The target was a PilZ domain-containing protein.

Target sequence: MRERRQSERIYSEELCKFKVIIRSSTSVFNGFIMNISDIGVAVVSTIQSEDNIIVGEVISGQIQFPDSWDKLKFDGVIARKDYVSNDDCDSLILGIKFSNRITLPPNILKLALFVGGR

Starting minibinder sequence: MSERERYYIIVKARISILKSPRGKNVDPKIKGKAIKRLEKIADAIKKGDVPFDDFEKLSAKEKSLKNKYVREANEIFPDVLNQ

Predicted complex (target, then binder):
Amino acid sequence: MRERRQSERIYSEELCKFKVIIRSSTSVFNGFIMNISDIGVAVVSTIQSEDNIIVGEVISGQIQFPDSWDKLKFDGVIARKDYVSNDDCDSLILGIKFSNRITLPPNILKLALFVGGR
Amino acid sequence: MSERERYYIIVKARISILKSPRGKNVDPKIKGKAIKRLEKIADAIKKGDVPFDDFEKLSAKEKSLKNKYVREANEIFPDVLNQ
């Protein structure tokens, strides 16, 4: 059976205001959203010396909304892990596939209608 | 971490994705041009040439400059990595 295509990822620069906490069996990571859909999220995090997160690992997480107490909790699996080096710091890109399709909140959905990739 | 720093990291991440196996099917000439433009945008962000204050507090010139850099980055990313 062919995996379903993701219909639309949201790429707005405003997504960097949404912080993400990811909990693995060994680590807690703090990052922010690079892009998101109802089946997955790409998260950027700064690399810590004790980074042991691996592809295939089951994780839980939450998205913290800017200027709000609201949170969007999710469970998922690490689908991709990429490193980015620069002069000032190294960072980590985590591709996360949600365990179940989620309902994106209005404050995220509005970003697809207003800004980003059209 | 400031919004400027977060956006800088995101632009650098987009470059990394283009260079990774996920970018393998992008025409090399288009990929190279996109990477060069994203690197220029990242440098402008890092130098402070792109304003990230509250949008309503920016001058007309600052709003125009921010929109230019942000629009260019968003246009490049969807064109080359829409998969």

All structures and binding outcomes here were computed, and none were measured.

## Design 1: R6M

For R6M, the predicted call was weaker binding than the baseline, the best design so far and at this point the starting sequence. Arg6, in the binder's first helix, had hydrogen-bonded to the backbone of target Cys16 and rested against Cys16 and Phe32. With methionine, the binder could not be placed reliably. Methionine's side chain cannot donate that hydrogen bond, which may have mattered more than removing a positive charge near target Lys19.

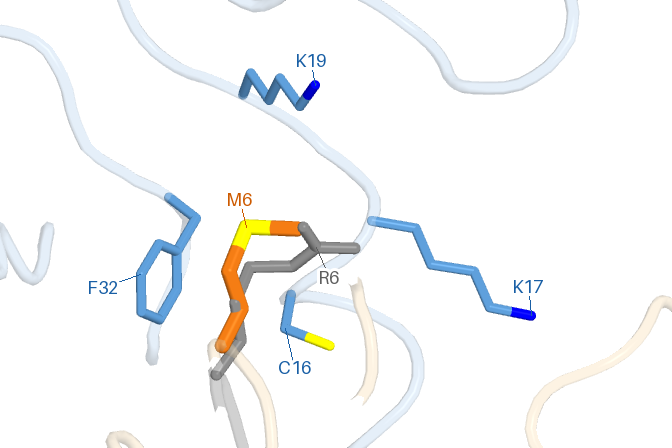
R6M near target Cys16, Lys17, Lys19 and Phe32, with the old side chain gray, the new one orange and target residues blue. In every panel, a dashed line is a polar contact in that particular model; some don't hold up in repeat predictions, and the text doesn't count them.

## Design 2: V70K

The prediction was that V70K left binding about the same. In the binder's third helix, lysine kept valine's contact with target Glu13 and added a salt bridge to Glu14. Binder Lys66 also paired with target Glu14, and binder Asn82 hydrogen-bonded to target Asn35. The contacts did not explain why these additions brought no benefit, and Val70 stayed.

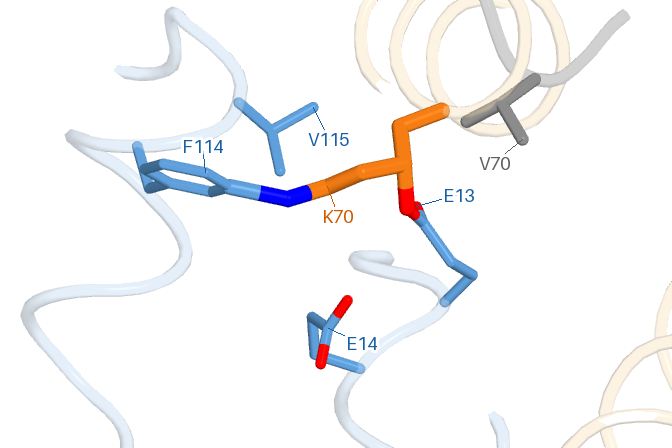
V70K with target Glu13, Glu14, Phe114 and Val115.

## Design 3: R22L

Next came R22L, predicted to do little to binding. Arg22, in a binder loop, had lain against target Arg80 despite their like charges, whereas leucine only grazed it. Reduced repulsion may have been offset by reduced packing. The mutation was not kept.

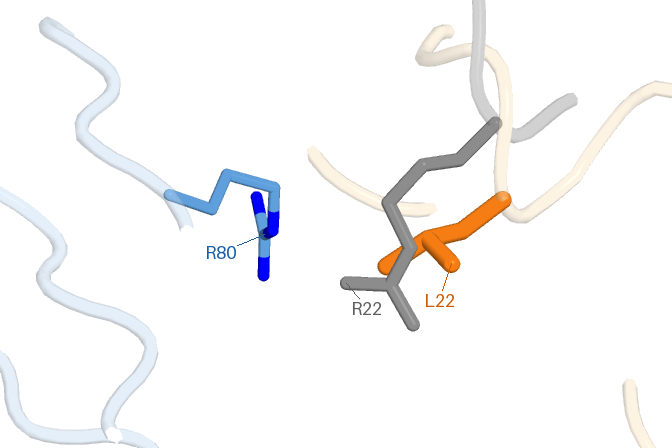
R22L beside target Arg80.

## Design 4: R6Y

With R6Y, binding was expected to be poorer. No dependable bound arrangement emerged, so tyrosine's contacts were unknown. An aromatic ring could in principle suit target Phe32, but it probably could not reproduce the flexible reach of binder Arg6 to the target's Cys16 backbone. Arginine stayed.

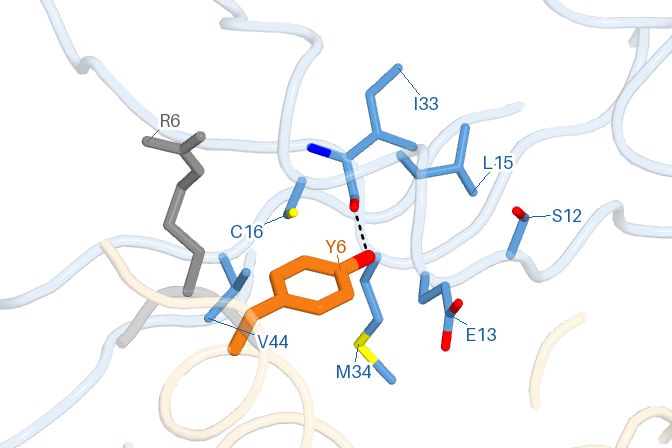
R6Y among target Ser12, Glu13, Leu15, Cys16 and Met34.

## Design 5: R6M+I10V

When R6M+I10V was introduced, predicted binding declined. Besides removing binder Arg6, this shortened Ile10, one helical turn along, which had nestled against target Cys16, Phe32 and Met34. The binder's placement was again uncertain, and the pair was dropped. Since R6M had lost ground alone, the result said little about valine.

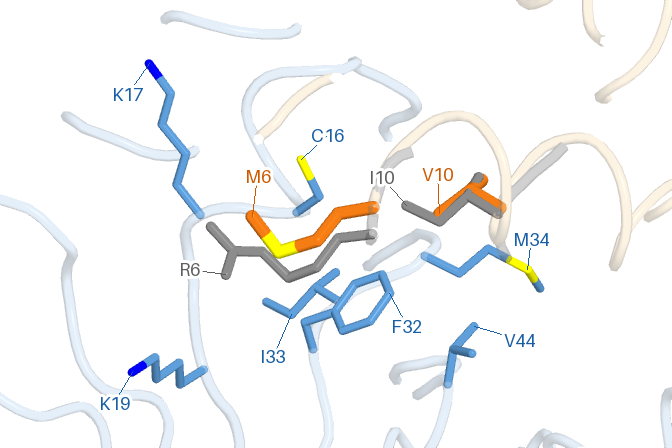
R6M+I10V with target Cys16, Lys19, Phe32 and Met34.

## Design 6: R6L+N74S

The computed call for R6L+N74S was much weaker binding, so the baseline stood. Binder Asn74, in the third helix, had only brushed target Tyr11, Glu13 and Val115, and the mutant gave no trustworthy complex to compare. Leucine's side chain cannot make the hydrogen bond that binder Arg6 had made, which fitted the earlier losses, but neither mutation was tested alone.

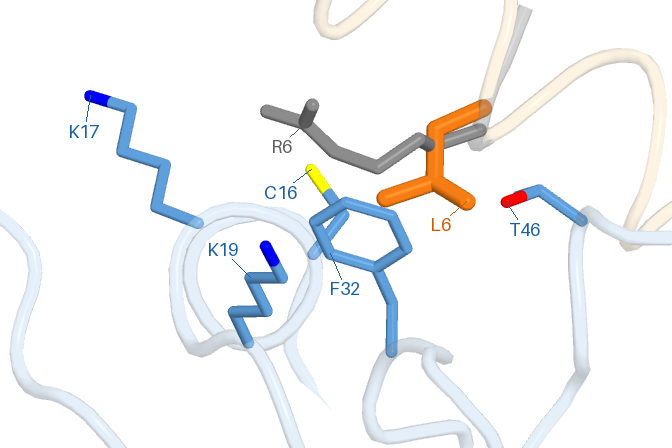
R6L near target Cys16, Lys17, Lys19, Phe32 and Thr46.

## Design 7: E3F

The prediction was that E3F strengthened binding. Glu3, early in the binder's first helix, had leaned on target Lys17. Phenylalanine kept that contact and spread across Glu13, Glu14 and Cys16 as well. Elsewhere, binder Lys66 gained a salt bridge to target Glu14, while binder Ile10 lost touch with target Cys16.

Charged side chains have hydrocarbon stems that a ring can lie against, so broader packing was a plausible cause. Removing a negative charge near the target's glutamates may also have helped. This became the baseline.

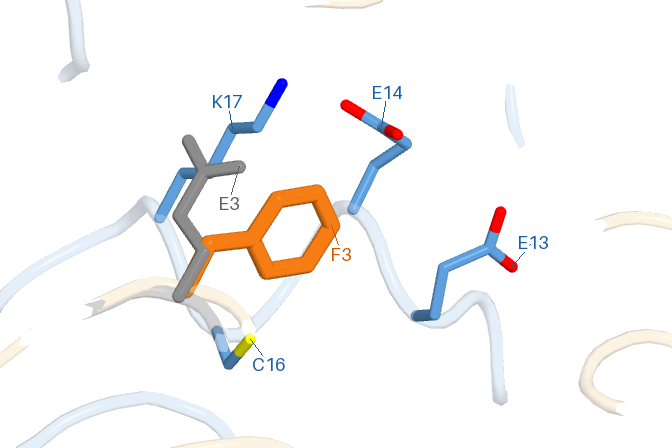
E3F with target Glu13, Glu14, Cys16 and Lys17.

## Design 8: K66F

Next was K66F, predicted to reduce binding. Lys66, in the binder's third helix, had touched target Glu13 and formed a salt bridge with Glu14. The phenylalanine version could not be positioned with confidence and was discarded. This position probably needed a positive charge to complement the acidic patch.

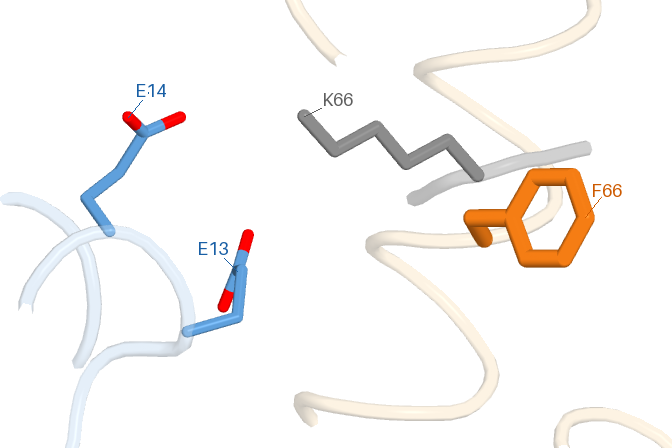
K66F beside target Glu13 and Glu14.

## Design 9: K66R

With K66R, binding was expected to be better. Binder Arg66 preserved lysine's contacts and now formed salt bridges with both target Glu13 and Glu14, although binder Asn82 lost its contact with target Tyr11. Arginine's broad, forked tip likely spanned the neighboring carboxylates better than lysine's compact amine. K66R joined E3F in the baseline.

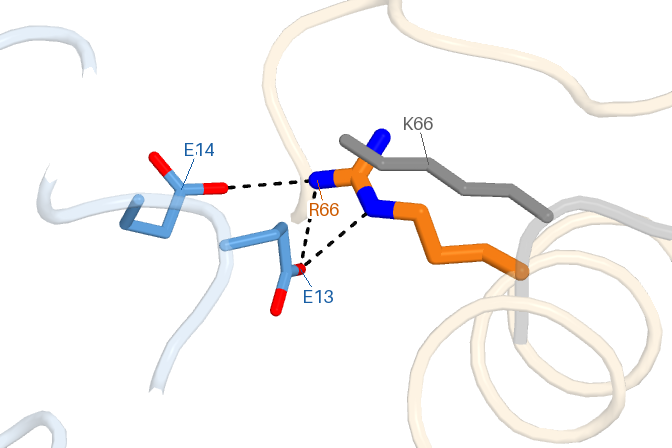
K66R beside target Glu13 and Glu14.

## Design 10: I10V+V70T

When I10V+V70T was introduced, predicted binding improved greatly. Binder Val10 still sat against target Phe32 and Met34, as isoleucine had. Binder Thr70 kept its packing against target Glu13 and added a hydrogen bond to it. Binder Phe52 also came to rest on that glutamate, while binder Asn74 lost a hydrogen bond to the backbone of target Tyr11.

Threonine offers valine's shape with a hydroxyl group, an appealing match for a carboxylate. Still, the mutations arrived together, so neither could take the credit. Both were carried forward.

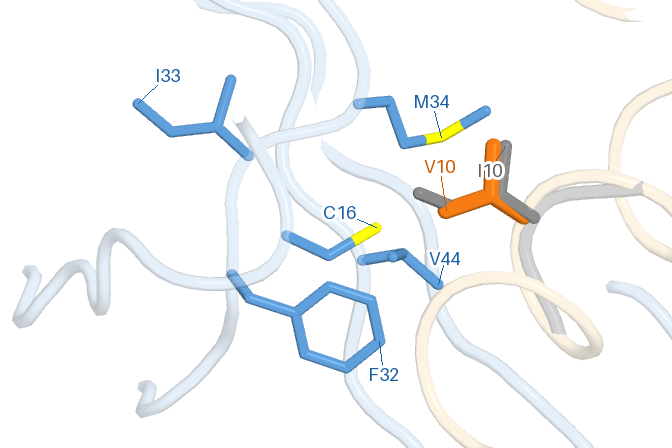
I10V among target Cys16, Phe32, Ile33, Met34 and Val44.

## Design 11: Y7K+R71L

For Y7K+R71L, the predicted call was much weaker binding. In the binder's first helix, Lys7 touched target Glu13 as tyrosine had and added a salt bridge. In the third, Leu71 gave up arginine's faint contact with target Phe114. Packing also disappeared between binder Ile9, Phe52 and Asn74 and target Cys89, Glu13 and Ser12, respectively.

The tyrosine ring may have supported the surrounding interface in a way a new charge pair could not, though its role was not isolated. The pair was rejected.

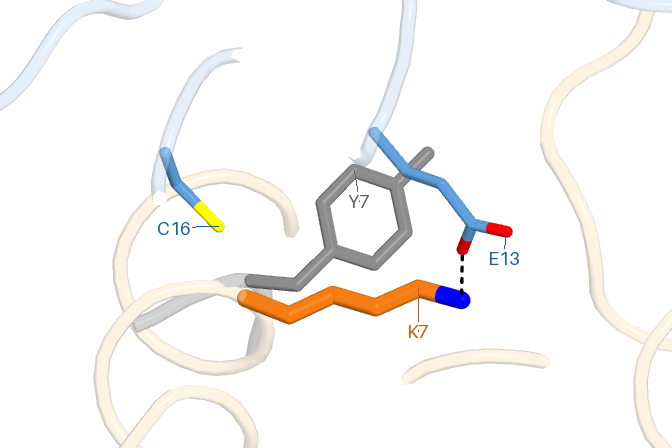
Y7K with target Glu13 and Cys16.

## Design 12: E75P

The prediction was that E75P weakened binding. Neither glutamate nor proline at this third-helix position touched the target consistently. Yet binder Thr70 lost its hydrogen bond to target Glu13, binder Phe52 left the same residue, and binder Asn74 left target Ser12. Proline lacks the backbone hydrogen that helices rely on, so it probably disturbed its neighbors. Glu75 stayed.

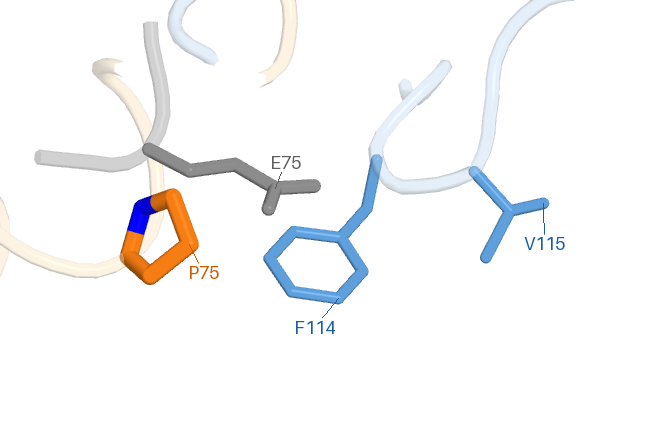
E75P with target Phe114 and Val115.

## Design 13: K46V

Then came K46V, predicted to reduce binding. Lys46, in the binder's second helix, had formed a salt bridge with target Asp88. Valine made no lasting contact, and binder Phe52 slipped off target Glu13. The missing bridge could have been responsible, as could valine's modest preference for helices. The baseline was retained.

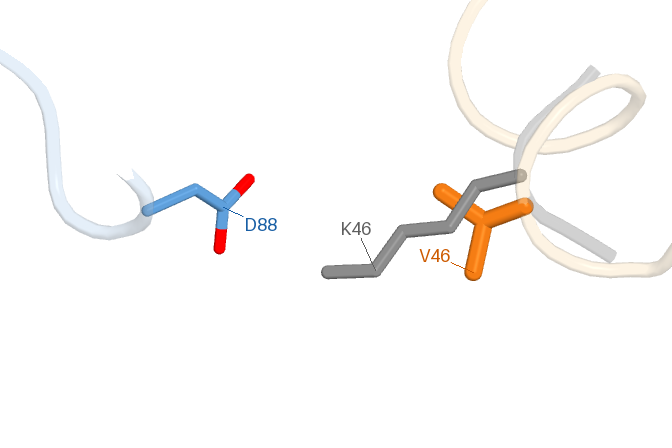
K46V with target Asp88.

## Design 14: R71L+E75R

With R71L+E75R, binding was expected to be comparable. Binder position 71 lost its glancing contact with target Phe114, and position 75 remained unengaged, so little changed at the interface and neither mutation was kept. Tolerance of R71L here suggested that Y7K had been the main problem in design 11.

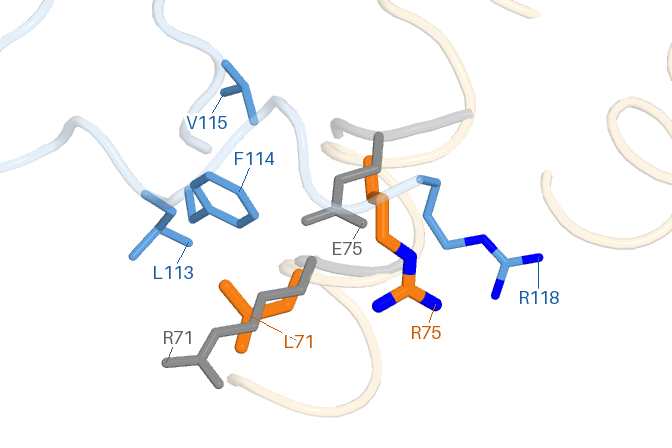
R71L+E75R with target Leu113, Phe114, Val115 and Arg118.

## Design 15: F55Y

When F55Y was introduced, predicted binding improved. Phe55, in a binder loop, had only skimmed target Glu14, and tyrosine had no persistent target contact. Binder Met1 and Ile9 also lost their packing against target Thr46. The contacts did not explain the gain, but F55Y entered the baseline.

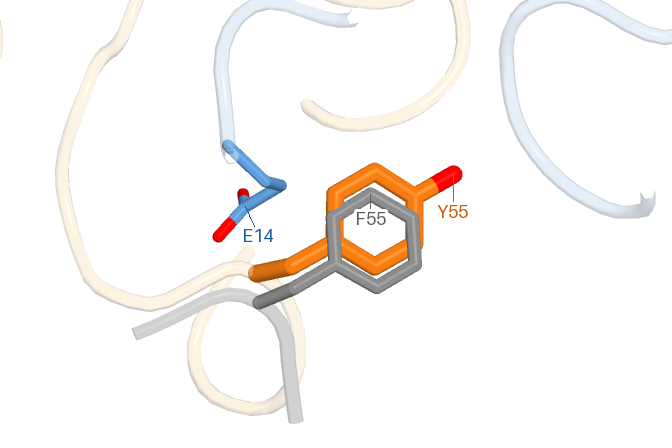
F55Y with target Glu14.

## Design 16: K46M

The computed call for K46M was essentially unchanged binding. In this baseline, binder Lys46 no longer engaged the target consistently, and neither did methionine, while binder Met1 lost contact with target Phe32. Unlike K46V, this mutation had no salt bridge to break, and methionine suits helices better than valine. Either could explain the milder outcome. Lys46 stayed.

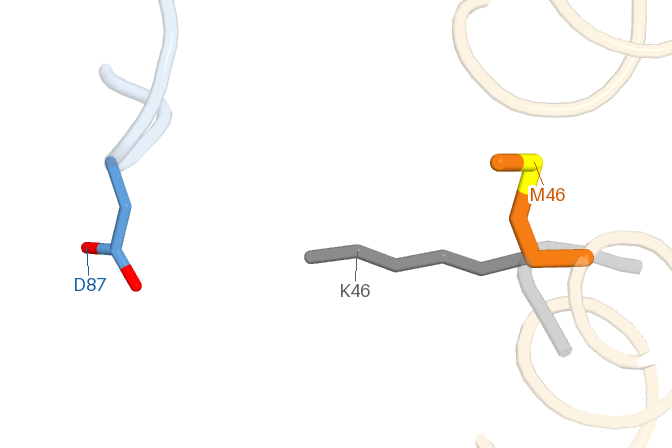
K46M with target Asp87.

## Design 17: I9V

The prediction was that I9V left binding about the same. In the binder's first helix, valine kept isoleucine's contacts with target Phe32 and Val44, and both it and binder Met1 picked up target Thr46. This patch apparently accepted either branched hydrophobic residue, and the mutation was not adopted.

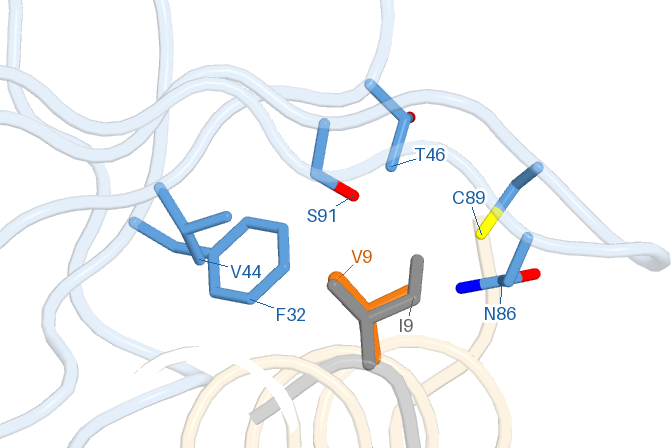
I9V among target Phe32, Val44, Thr46 and Cys89.

## What the predictions favored

The best overall was design 15, carrying E3F+I10V+F55Y+K66R+V70T. It had a confidently modelled interface and was predicted to bind far better than the start.

Final sequence: MSFRERYYIVVKARISILKSPRGKNVDPKIKGKAIKRLEKIADAIKKGDVPFDDYEKLSAKEKSLRNKYTREANEIFPDVLNQ

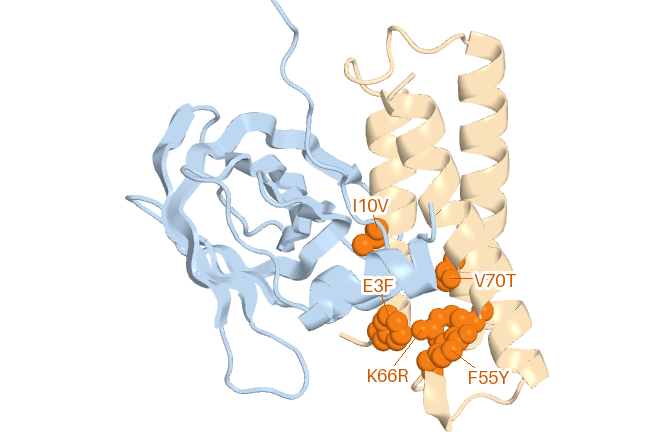
The final complex, with the target pale blue, the binder pale orange and side chains that differ from the start as orange spheres.

The predictions favored a first helix that laid hydrophobic side chains over the target's strands. Binder Ile9 (or valine), Val10, Ala13 and Ile17 together covered target Phe32, Met34, Val44 and Ile93. At the near end of that helix, the preferences were phenylalanine at position 3, across the target's helical patch, and arginine at position 6, reaching the target's Cys16 backbone.

Around target Glu13 and Glu14, they favored positive charge and hydrogen-bond donors flanked by rings. Arginine was best at binder position 66, while binder Thr70 and Asn74 supplied hydrogen bonds and Tyr7 and Phe52 supplied packing. Farther along, binder Phe77 and Pro78 covered target Tyr11, and binder Arg22 and Asp79 paired with target Asp82 and Arg118, respectively. Tyrosine was preferred at binder position 55 for no evident reason.

The binder changes they disfavored were replacing Arg6 with hydrophobic or aromatic residues, putting phenylalanine at 66, valine at 46 or proline at 75, and probably trading the Tyr7 ring for lysine, even with a salt bridge gained in return.